Side-chain replacements in a minibinder against an ArsR-type domain

A phenylalanine projects from a helix in the middle of the target site, among nonpolar side chains bordered by charged ones. The target is the HTH arsR-type domain-containing protein of Intestinibaculum porci, and the sequence used may be a single domain of it. All structures and binding effects here are model predictions, and experiments could show otherwise.

Target sequence: MDRLVCKAIADSPDDLVKTIRQQINISSQKFSVYRNRLKEKGLIDTSRFGKVSFILPRFKEFIILQYELDAL

Starting 93-residue minibinder: SMKKYLEKIEKLLKKLKKSKDPKEIKKLYKEIIKLFKKIKKYVSKFELKFLNEIIEGLEDSLEFMGKSPVSKEIIEIEVEVGLKLVEKLRENQ

This is the structural model for those sequences.
């Protein structure tokens, strides 16, 4: 699930929690659990209300690349 | 040769995965980036896309290290992706 949430964040055009939750079809309560876990791991920035993004601006490229390479 | 570059990159990535020393981590990032750049001329146009993406991502992480430590989880993911790219490049040789 953490990989799926990371992929949804990486694919998001707008960083909005609402959009990301819809992408993976989970409740706000479940999303909060994964968001807190990713924050504790130092992966994401949650300082903006209703938004989530990676701490490293190009880290989403690693997430996308990981998926692309796994599919080969 | 590209084979020798790939062997060295793989060795350095495995060392990076185990490292806990911030100075060593930064040095390894610099050397791994340098070696990935050297193989650009040996890869196909298709492979170059993946190579450019990993180089840019590693450079972003290295730049961030000038501001604050990069988390172990970020390093582990980047190493995992780097090793996978090396594996795929080796298969196409």
């Amino acid at each position: 699930m953490d990989r799926l949430v990371c992929k949804a964040i990486a694919d998001s055009p707008d960083d909005l929690v609402k959009t990301i939750r819809q992408q993976i079809n989970i409740s706000s309560q479940k999303f909060s659990v994964y968001r807190n876990r990713l924050k504790e791991k130092g992966l994401i920035d949650t300082s903006r209300f209703g938004k989530v993004s990676f701490i490293l601006p190009r880290f989403k490229e690693f997430i996308i690349l990981q998926y692309e390479l796994d599919a080969l | 040769s590209m084979k020798k570059y790939l062997e060295k990159i793989e060795k350095l990535l495995k060392k990076l995965k185990k490292s806990k020393d911030p100075k060593e981590i930064k040095k390894l990032y610099k050397e791994i980036i340098k070696l990935f750049k050297k193989i650009k001329k040996y890869v196909s146009k298709f492979e170059l896309k993946f190579l450019n993406e990993i180089i840019e991502g590693l450079e972003d992480s290295l730049e961030f290290m000038g501001k604050s430590p990069v988390s172990k989880e970020i390093i582990e993911i980047e190493v995992e992706v780097g090793l996978k790219l090396v594996e795929k490049l080796r298969e196409n040789q």

That phenylalanine is the target's Phe62, and with Leu43, Leu56, Phe59, Leu65 and Leu69 it forms a nonpolar surface that faces binder helices 3 and 4. Nearby target charges include Arg58, Glu61 and Glu68. Each design makes replacements in the best design so far and is compared with it.

For E78R, in binder helix 4, the predicted binding outlook is neutral. Glu78 rests against the target's Phe62, and arginine also reaches Phe59, while binder Ile54 and Leu58 lose touch with Phe62. The charge reversal is tolerated, perhaps because both side chains can offer methylene groups to the rings. The starting design is retained.

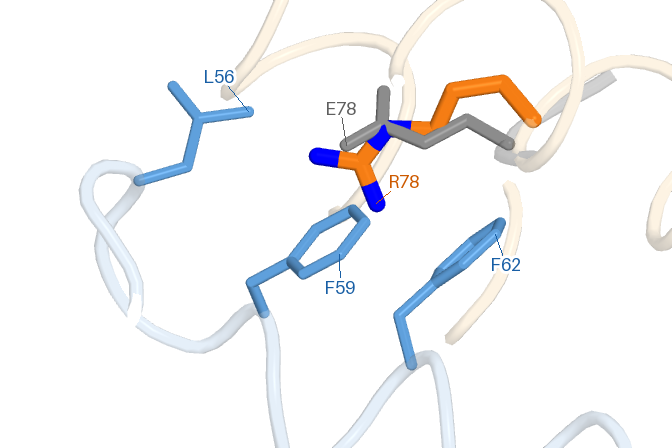
E78R beside target Leu56, Phe59 and Phe62, with the old side chain in gray, the new one in orange and target residues in blue. These views use one predicted model apiece and draw its polar contacts as dashes; some don't hold up in repeat predictions, and the text doesn't count them.

Applied to the starting design, I77F is predicted to be binding-neutral and is not kept. In helix 4, Ile77 contacts the target's Leu43 and Phe59, whereas the ring leaves Leu43 and spans Phe59, Phe62, Ile63 and Gln66. Binder Asp60 and Glu80 lose their hydrogen bonds to the target, which may offset the broader packing.

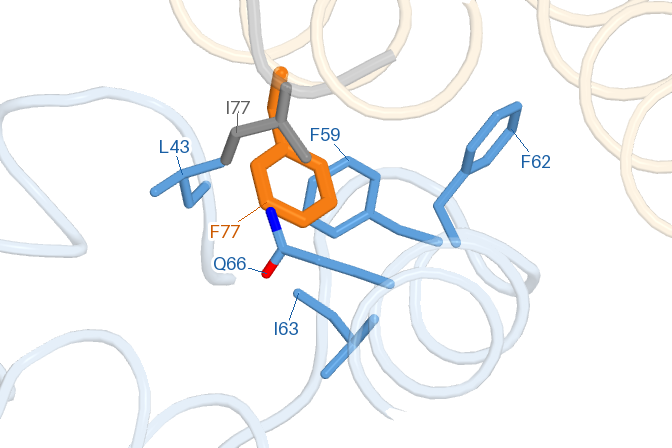
I77F with target Leu43, Phe59, Phe62, Ile63 and Gln66.

In helix 3, D60E increases the binder's predicted affinity. Asp60 lies against the target's Pro57 and Arg58 and hydrogen-bonds to the Arg58 backbone. Glutamate preserves that bond and trades Pro57 for Leu56, so the extra methylene plausibly lets it meet the nonpolar surface while still anchored. This becomes the best design so far.

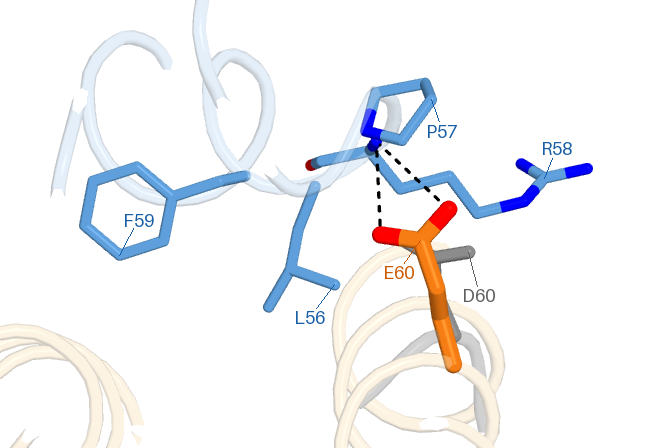
D60E with target Leu56, Pro57, Arg58 and Phe59.

For F46K with F50R, both in helix 3, the computed outlook is positive, and both are carried forward. Phe46 touches the target's Leu72, while lysine has no stable contact. Phe50 covers target Leu65, Leu69 and Leu72, while arginine keeps Leu65 and forms a salt bridge with Glu68. Positive charge may suit this acidic edge better than aromatic bulk, but neither replacement can be credited alone.

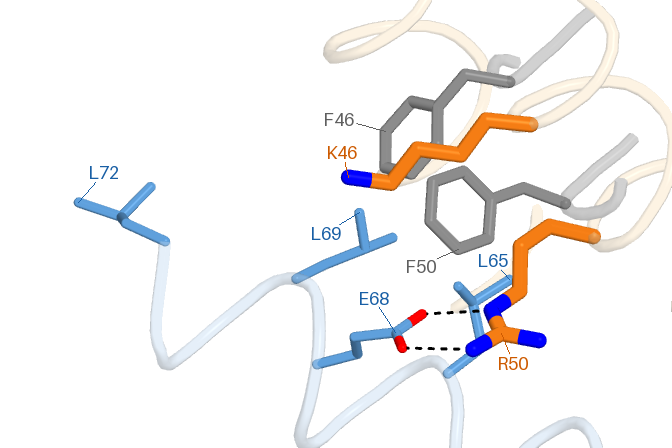
F50R and F46K with target Leu65, Glu68, Leu69 and Leu72.

Applied to the best design so far, the reversion E60D is predicted to disfavor binding. Aspartate keeps the backbone hydrogen bond to the target's Arg58 and even adds a salt bridge to it, but moves from Leu56 back to Pro57. This agrees with the earlier comparison and suggests that reach matters more here than the ion pair. Glu60 stays.

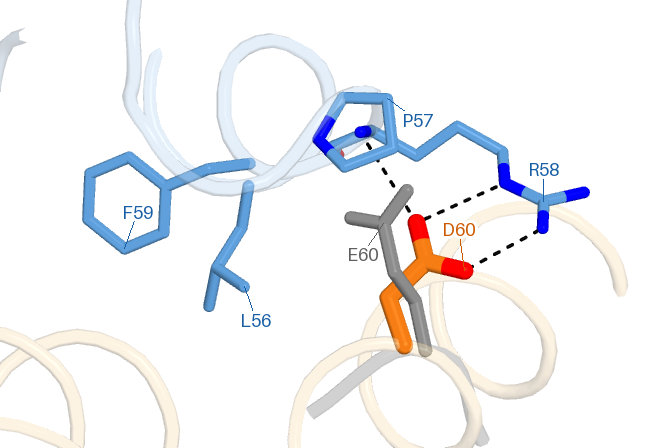
E60D with target Leu56, Pro57, Arg58 and Phe59.

Together, E56Q and I74V leave modelled affinity essentially unchanged and are not adopted. In helix 3, Glu56 forms a salt bridge with the target's Arg58, which glutamine turns into a hydrogen bond. In helix 4, Ile74 contacts target Leu43, Leu56 and Phe59, and the smaller valine retains only Phe59. Both positions appear to have some latitude, though their separate effects are unknown.

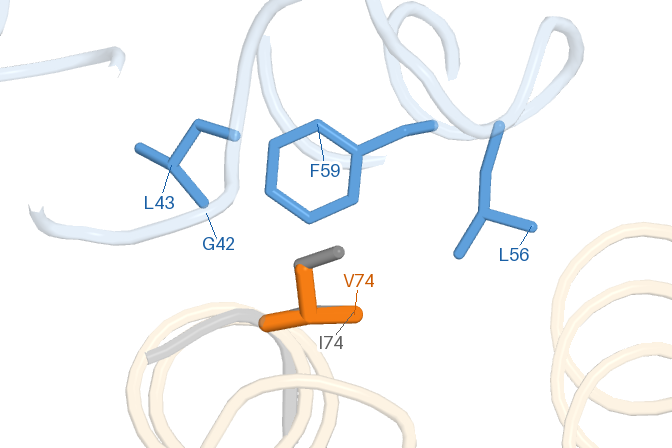
I74V with target Gly42, Leu43, Leu56 and Phe59.

The predicted outlook for E78M is neutral, and Glu78 remains. In the best design so far, glutamate lies against the target's Phe59 and Phe62, and methionine does the same. As with arginine, a long, flexible side chain seems sufficient regardless of charge.

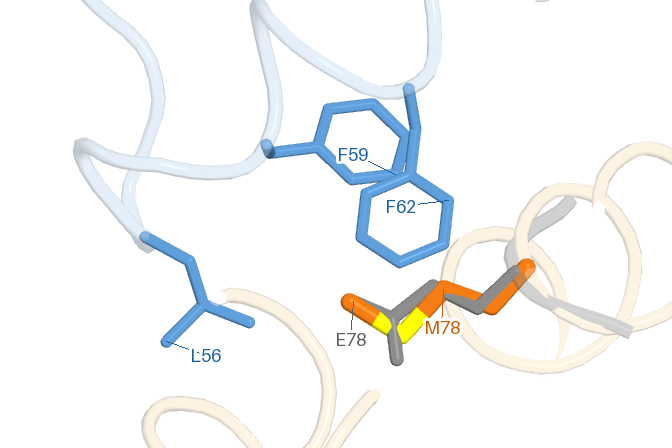
E78M with target Leu56, Phe59 and Phe62.

V81P, in helix 4, is predicted to disfavor binding strongly and is discarded. Valine and proline both contact the target's Phe62, Leu65 and Gln66, and binder Ser71 loses its packing on target Gly42. These contacts hardly account for so large an effect. Proline lacks the amide hydrogen needed for helical hydrogen bonding, so it probably distorts the helix where it crosses the site.

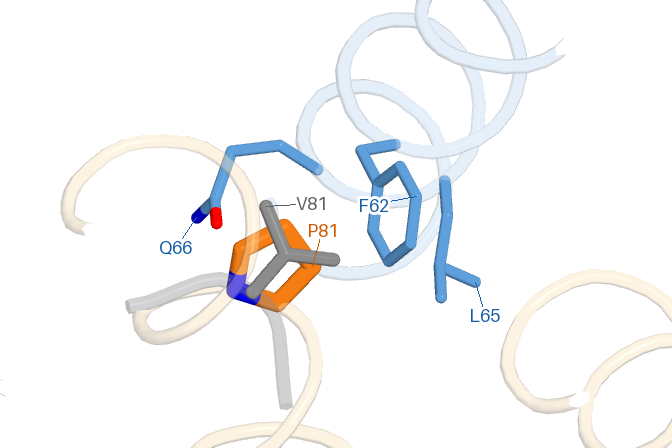
V81P with target Phe62, Leu65 and Gln66.

I74L does not appreciably alter the binder's computed affinity, so Ile74 stays. Leucine meets the same target residues as isoleucine, namely Leu43, Leu56 and Phe59. This nonpolar patch apparently accepts either branching pattern.

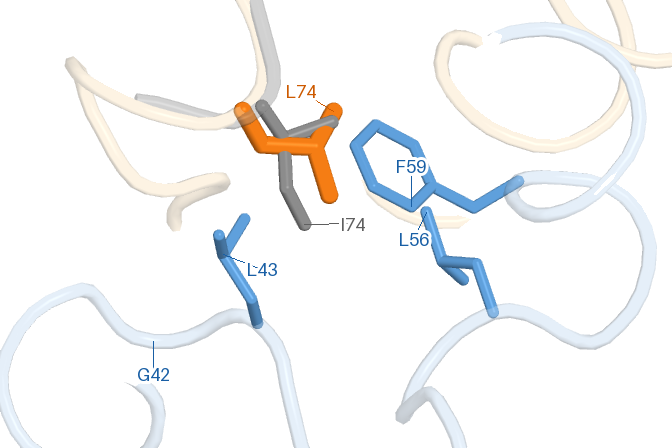
I74L with target Gly42, Leu43, Leu56 and Phe59.

For E60M, the predicted outlook is negative. Methionine keeps glutamate's packing on the target's Leu56 and Arg58 and adds Pro57, but loses the hydrogen bond to the Arg58 backbone. Reaching Leu56 without a polar anchor seems insufficient, and Glu60 is retained.

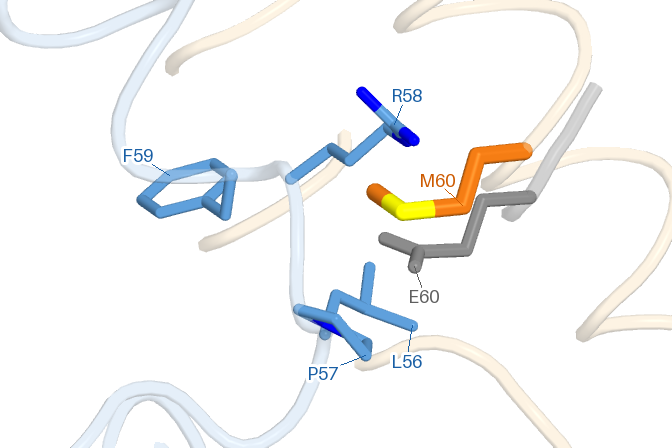
E60M with target Leu56, Pro57, Arg58 and Phe59.

E60W is also expected to disfavor binding and is set aside. Tryptophan touches only the target's Arg58, giving up both Leu56 and the backbone hydrogen bond. Binder Lys88 gains a hydrogen bond to the backbone of target Leu72, but this evidently does not compensate.

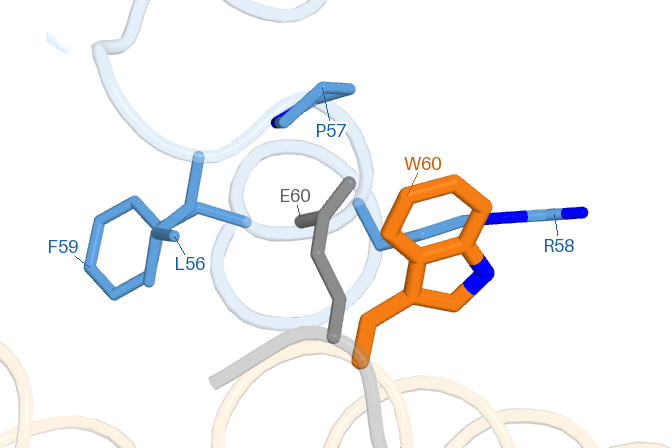
E60W with target Leu56, Pro57, Arg58 and Phe59.

E60L sharply decreases predicted affinity, so glutamate again stays. Like tryptophan, leucine contacts only the target's Arg58 and forms no hydrogen bond. Helix 3 also rearranges its contacts: binder Arg50 moves from target Leu65 to Leu69, and binder Ile54 leaves Phe62. That wider disturbance may explain the larger penalty.

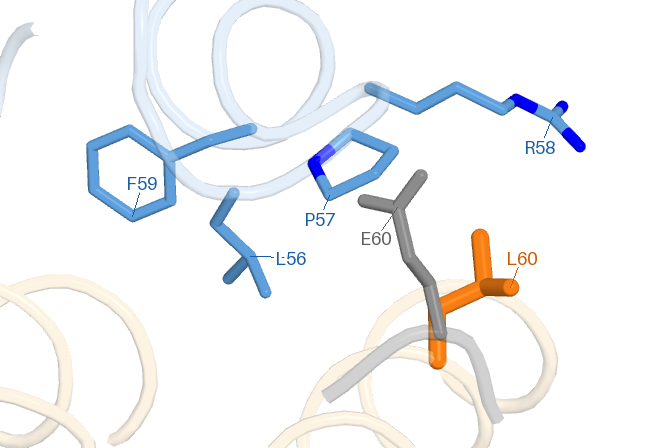
E60L with target Leu56, Pro57, Arg58 and Phe59.

The computed outlook for E80D, in helix 4, is neutral, and it is not kept. Glu80 only grazes the target's Gln66 in this model, and the shorter aspartate has no persistent contact. There appears to be little to lose here.

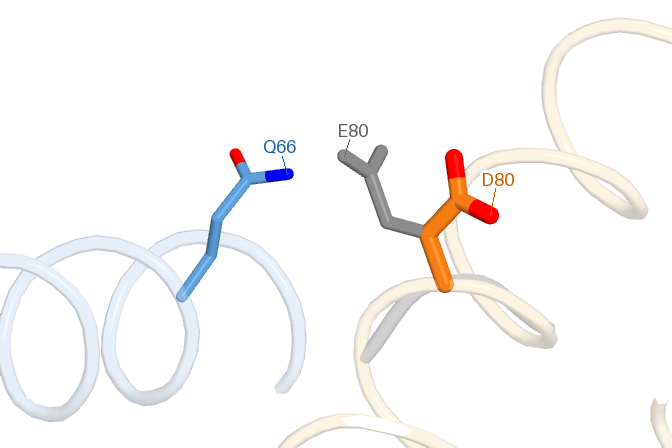
E80D with target Gln66.

Applied to the best design so far, L58G is binding-neutral in the prediction. Leu58, in helix 3, packs against the target's Phe62, which glycine scarcely reaches. The contacts do not explain this tolerance, although other binder residues around the ring may suffice. Leu58 is retained.

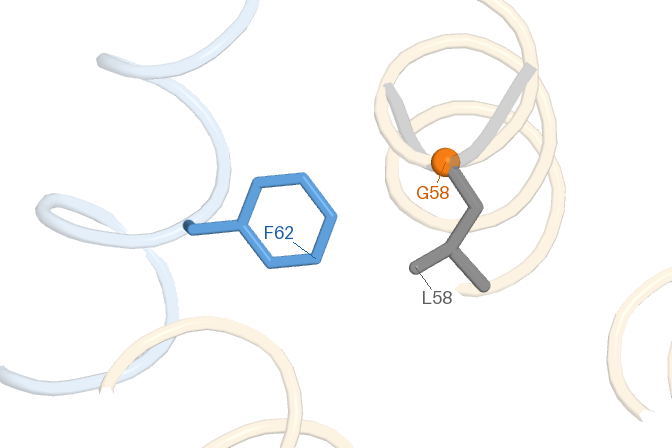
L58G with target Phe62.

E53I with E73D leaves predicted affinity about the same, and neither is carried forward. In helix 3, Glu53 sits against the like-charged target Glu61, and isoleucine removes that pairing while contacting Glu61 and Leu65. In helix 4, aspartate keeps the contacts of Glu73 with target Lys41 and Leu43. Binder Lys88 leaves target Leu69. Any benefit from relieving the repulsion is either small or masked by the other changes.

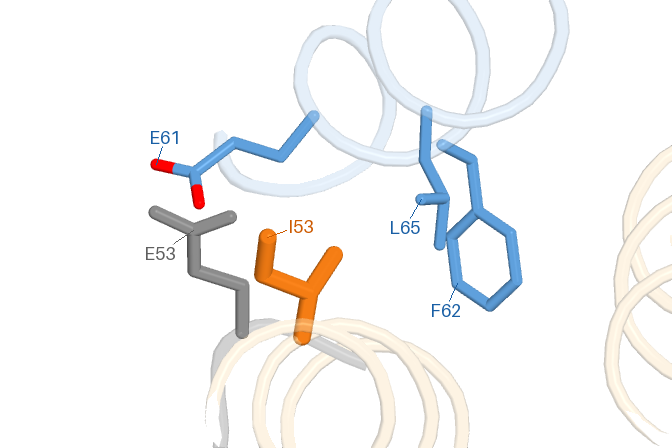
E53I with target Glu61, Phe62 and Leu65.

For K49R, in helix 3, the predicted outlook is positive. Lys49 pairs with the target's Glu68 in the starting design but has no stable contact in the best design so far. Arginine restores the salt bridge, plausibly because its longer side chain and broad guanidinium group engage the carboxylate more readily. This becomes the best design so far.

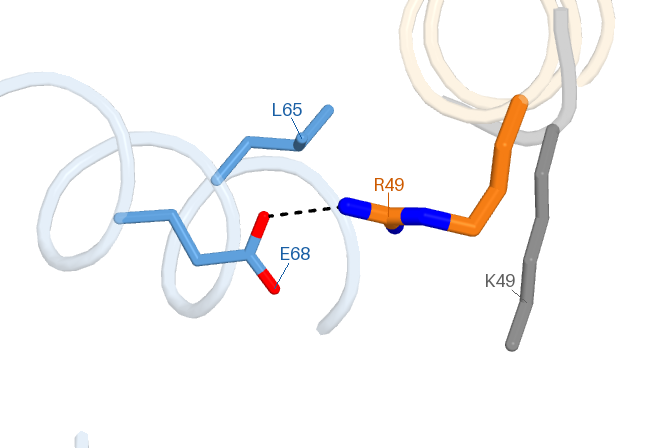
K49R with target Leu65 and Glu68.

E78V is predicted to disfavor binding strongly and is discarded. Valine keeps glutamate's contact with the target's Phe62 but loses Phe59, and binder Glu53 and Ser71 lose packing on target Glu61 and Gly42, respectively. Unlike glutamate, arginine and methionine, valine is short, beta-branched and a relatively poor helix former, any of which could contribute.

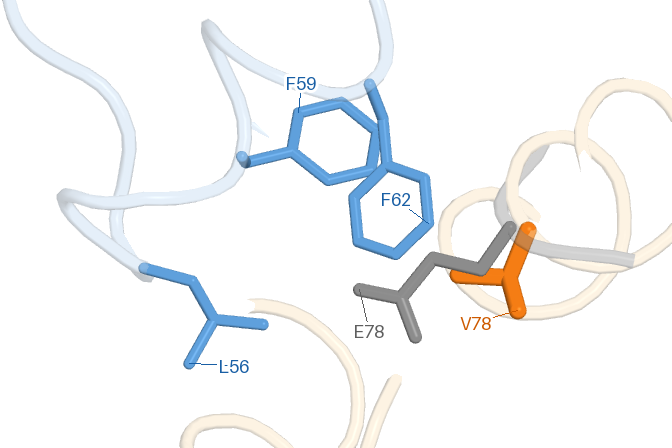
E78V with target Leu56, Phe59 and Phe62.

M2I makes no appreciable difference to modelled affinity and is not adopted. Neither methionine nor isoleucine makes lasting contact with the target from this position in helix 1, consistent with a site away from the interface.

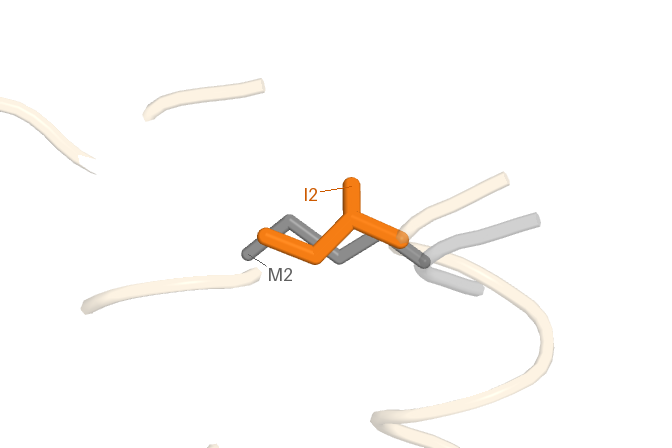
M2I, with no target residue near enough to be drawn.

For L58F with G66A, both in helix 3, the predicted outlook is neutral, and neither is kept. Phenylalanine packs on the target's Phe62 as leucine does, while neither glycine nor alanine at binder position 66 engages the target. Together with the glycine result, this suggests that side-chain size at position 58 matters little.

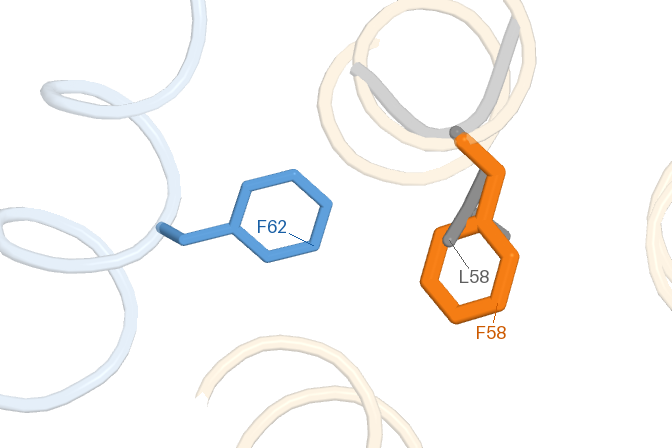
L58F with target Phe62.

The best design overall combines F46K, K49R, F50R and D60E. It is predicted to bind far better than the starting design, and its interface is modelled with confidence.

Final sequence: SMKKYLEKIEKLLKKLKKSKDPKEIKKLYKEIIKLFKKIKKYVSKKELRRLNEIIEGLEESLEFMGKSPVSKEIIEIEVEVGLKLVEKLRENQ

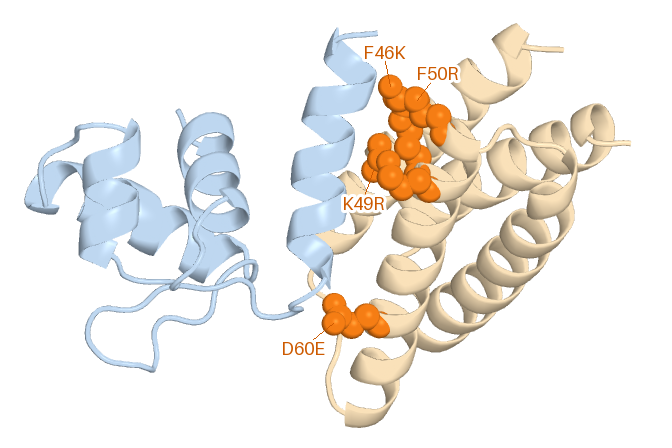
The final complex, with the target in pale blue, the binder in pale orange and side chains that differ from the start as orange spheres.

The predictions favor a binder that covers the target's nonpolar surface and makes polar contacts at its edges. Binder Ile54, Phe64, Ile74, Ile77 and Val81 supply nonpolar packing from the target's Leu43 and Leu56 across Phe59 and Phe62 to Leu65, although added bulk at binder positions 58 and 77 brings no evident gain. Binder position 60 favors glutamate, which both reaches target Leu56 and hydrogen-bonds to the Arg58 backbone. Near target Glu68, the favored arrangement is arginine at binder positions 49 and 50, the latter tested only together with Lys46. Binder position 78 accepts long, flexible side chains of any charge against the target's two phenylalanines. The predictions argue against aspartate or nonpolar residues at binder position 60, valine at 78 and proline at 81.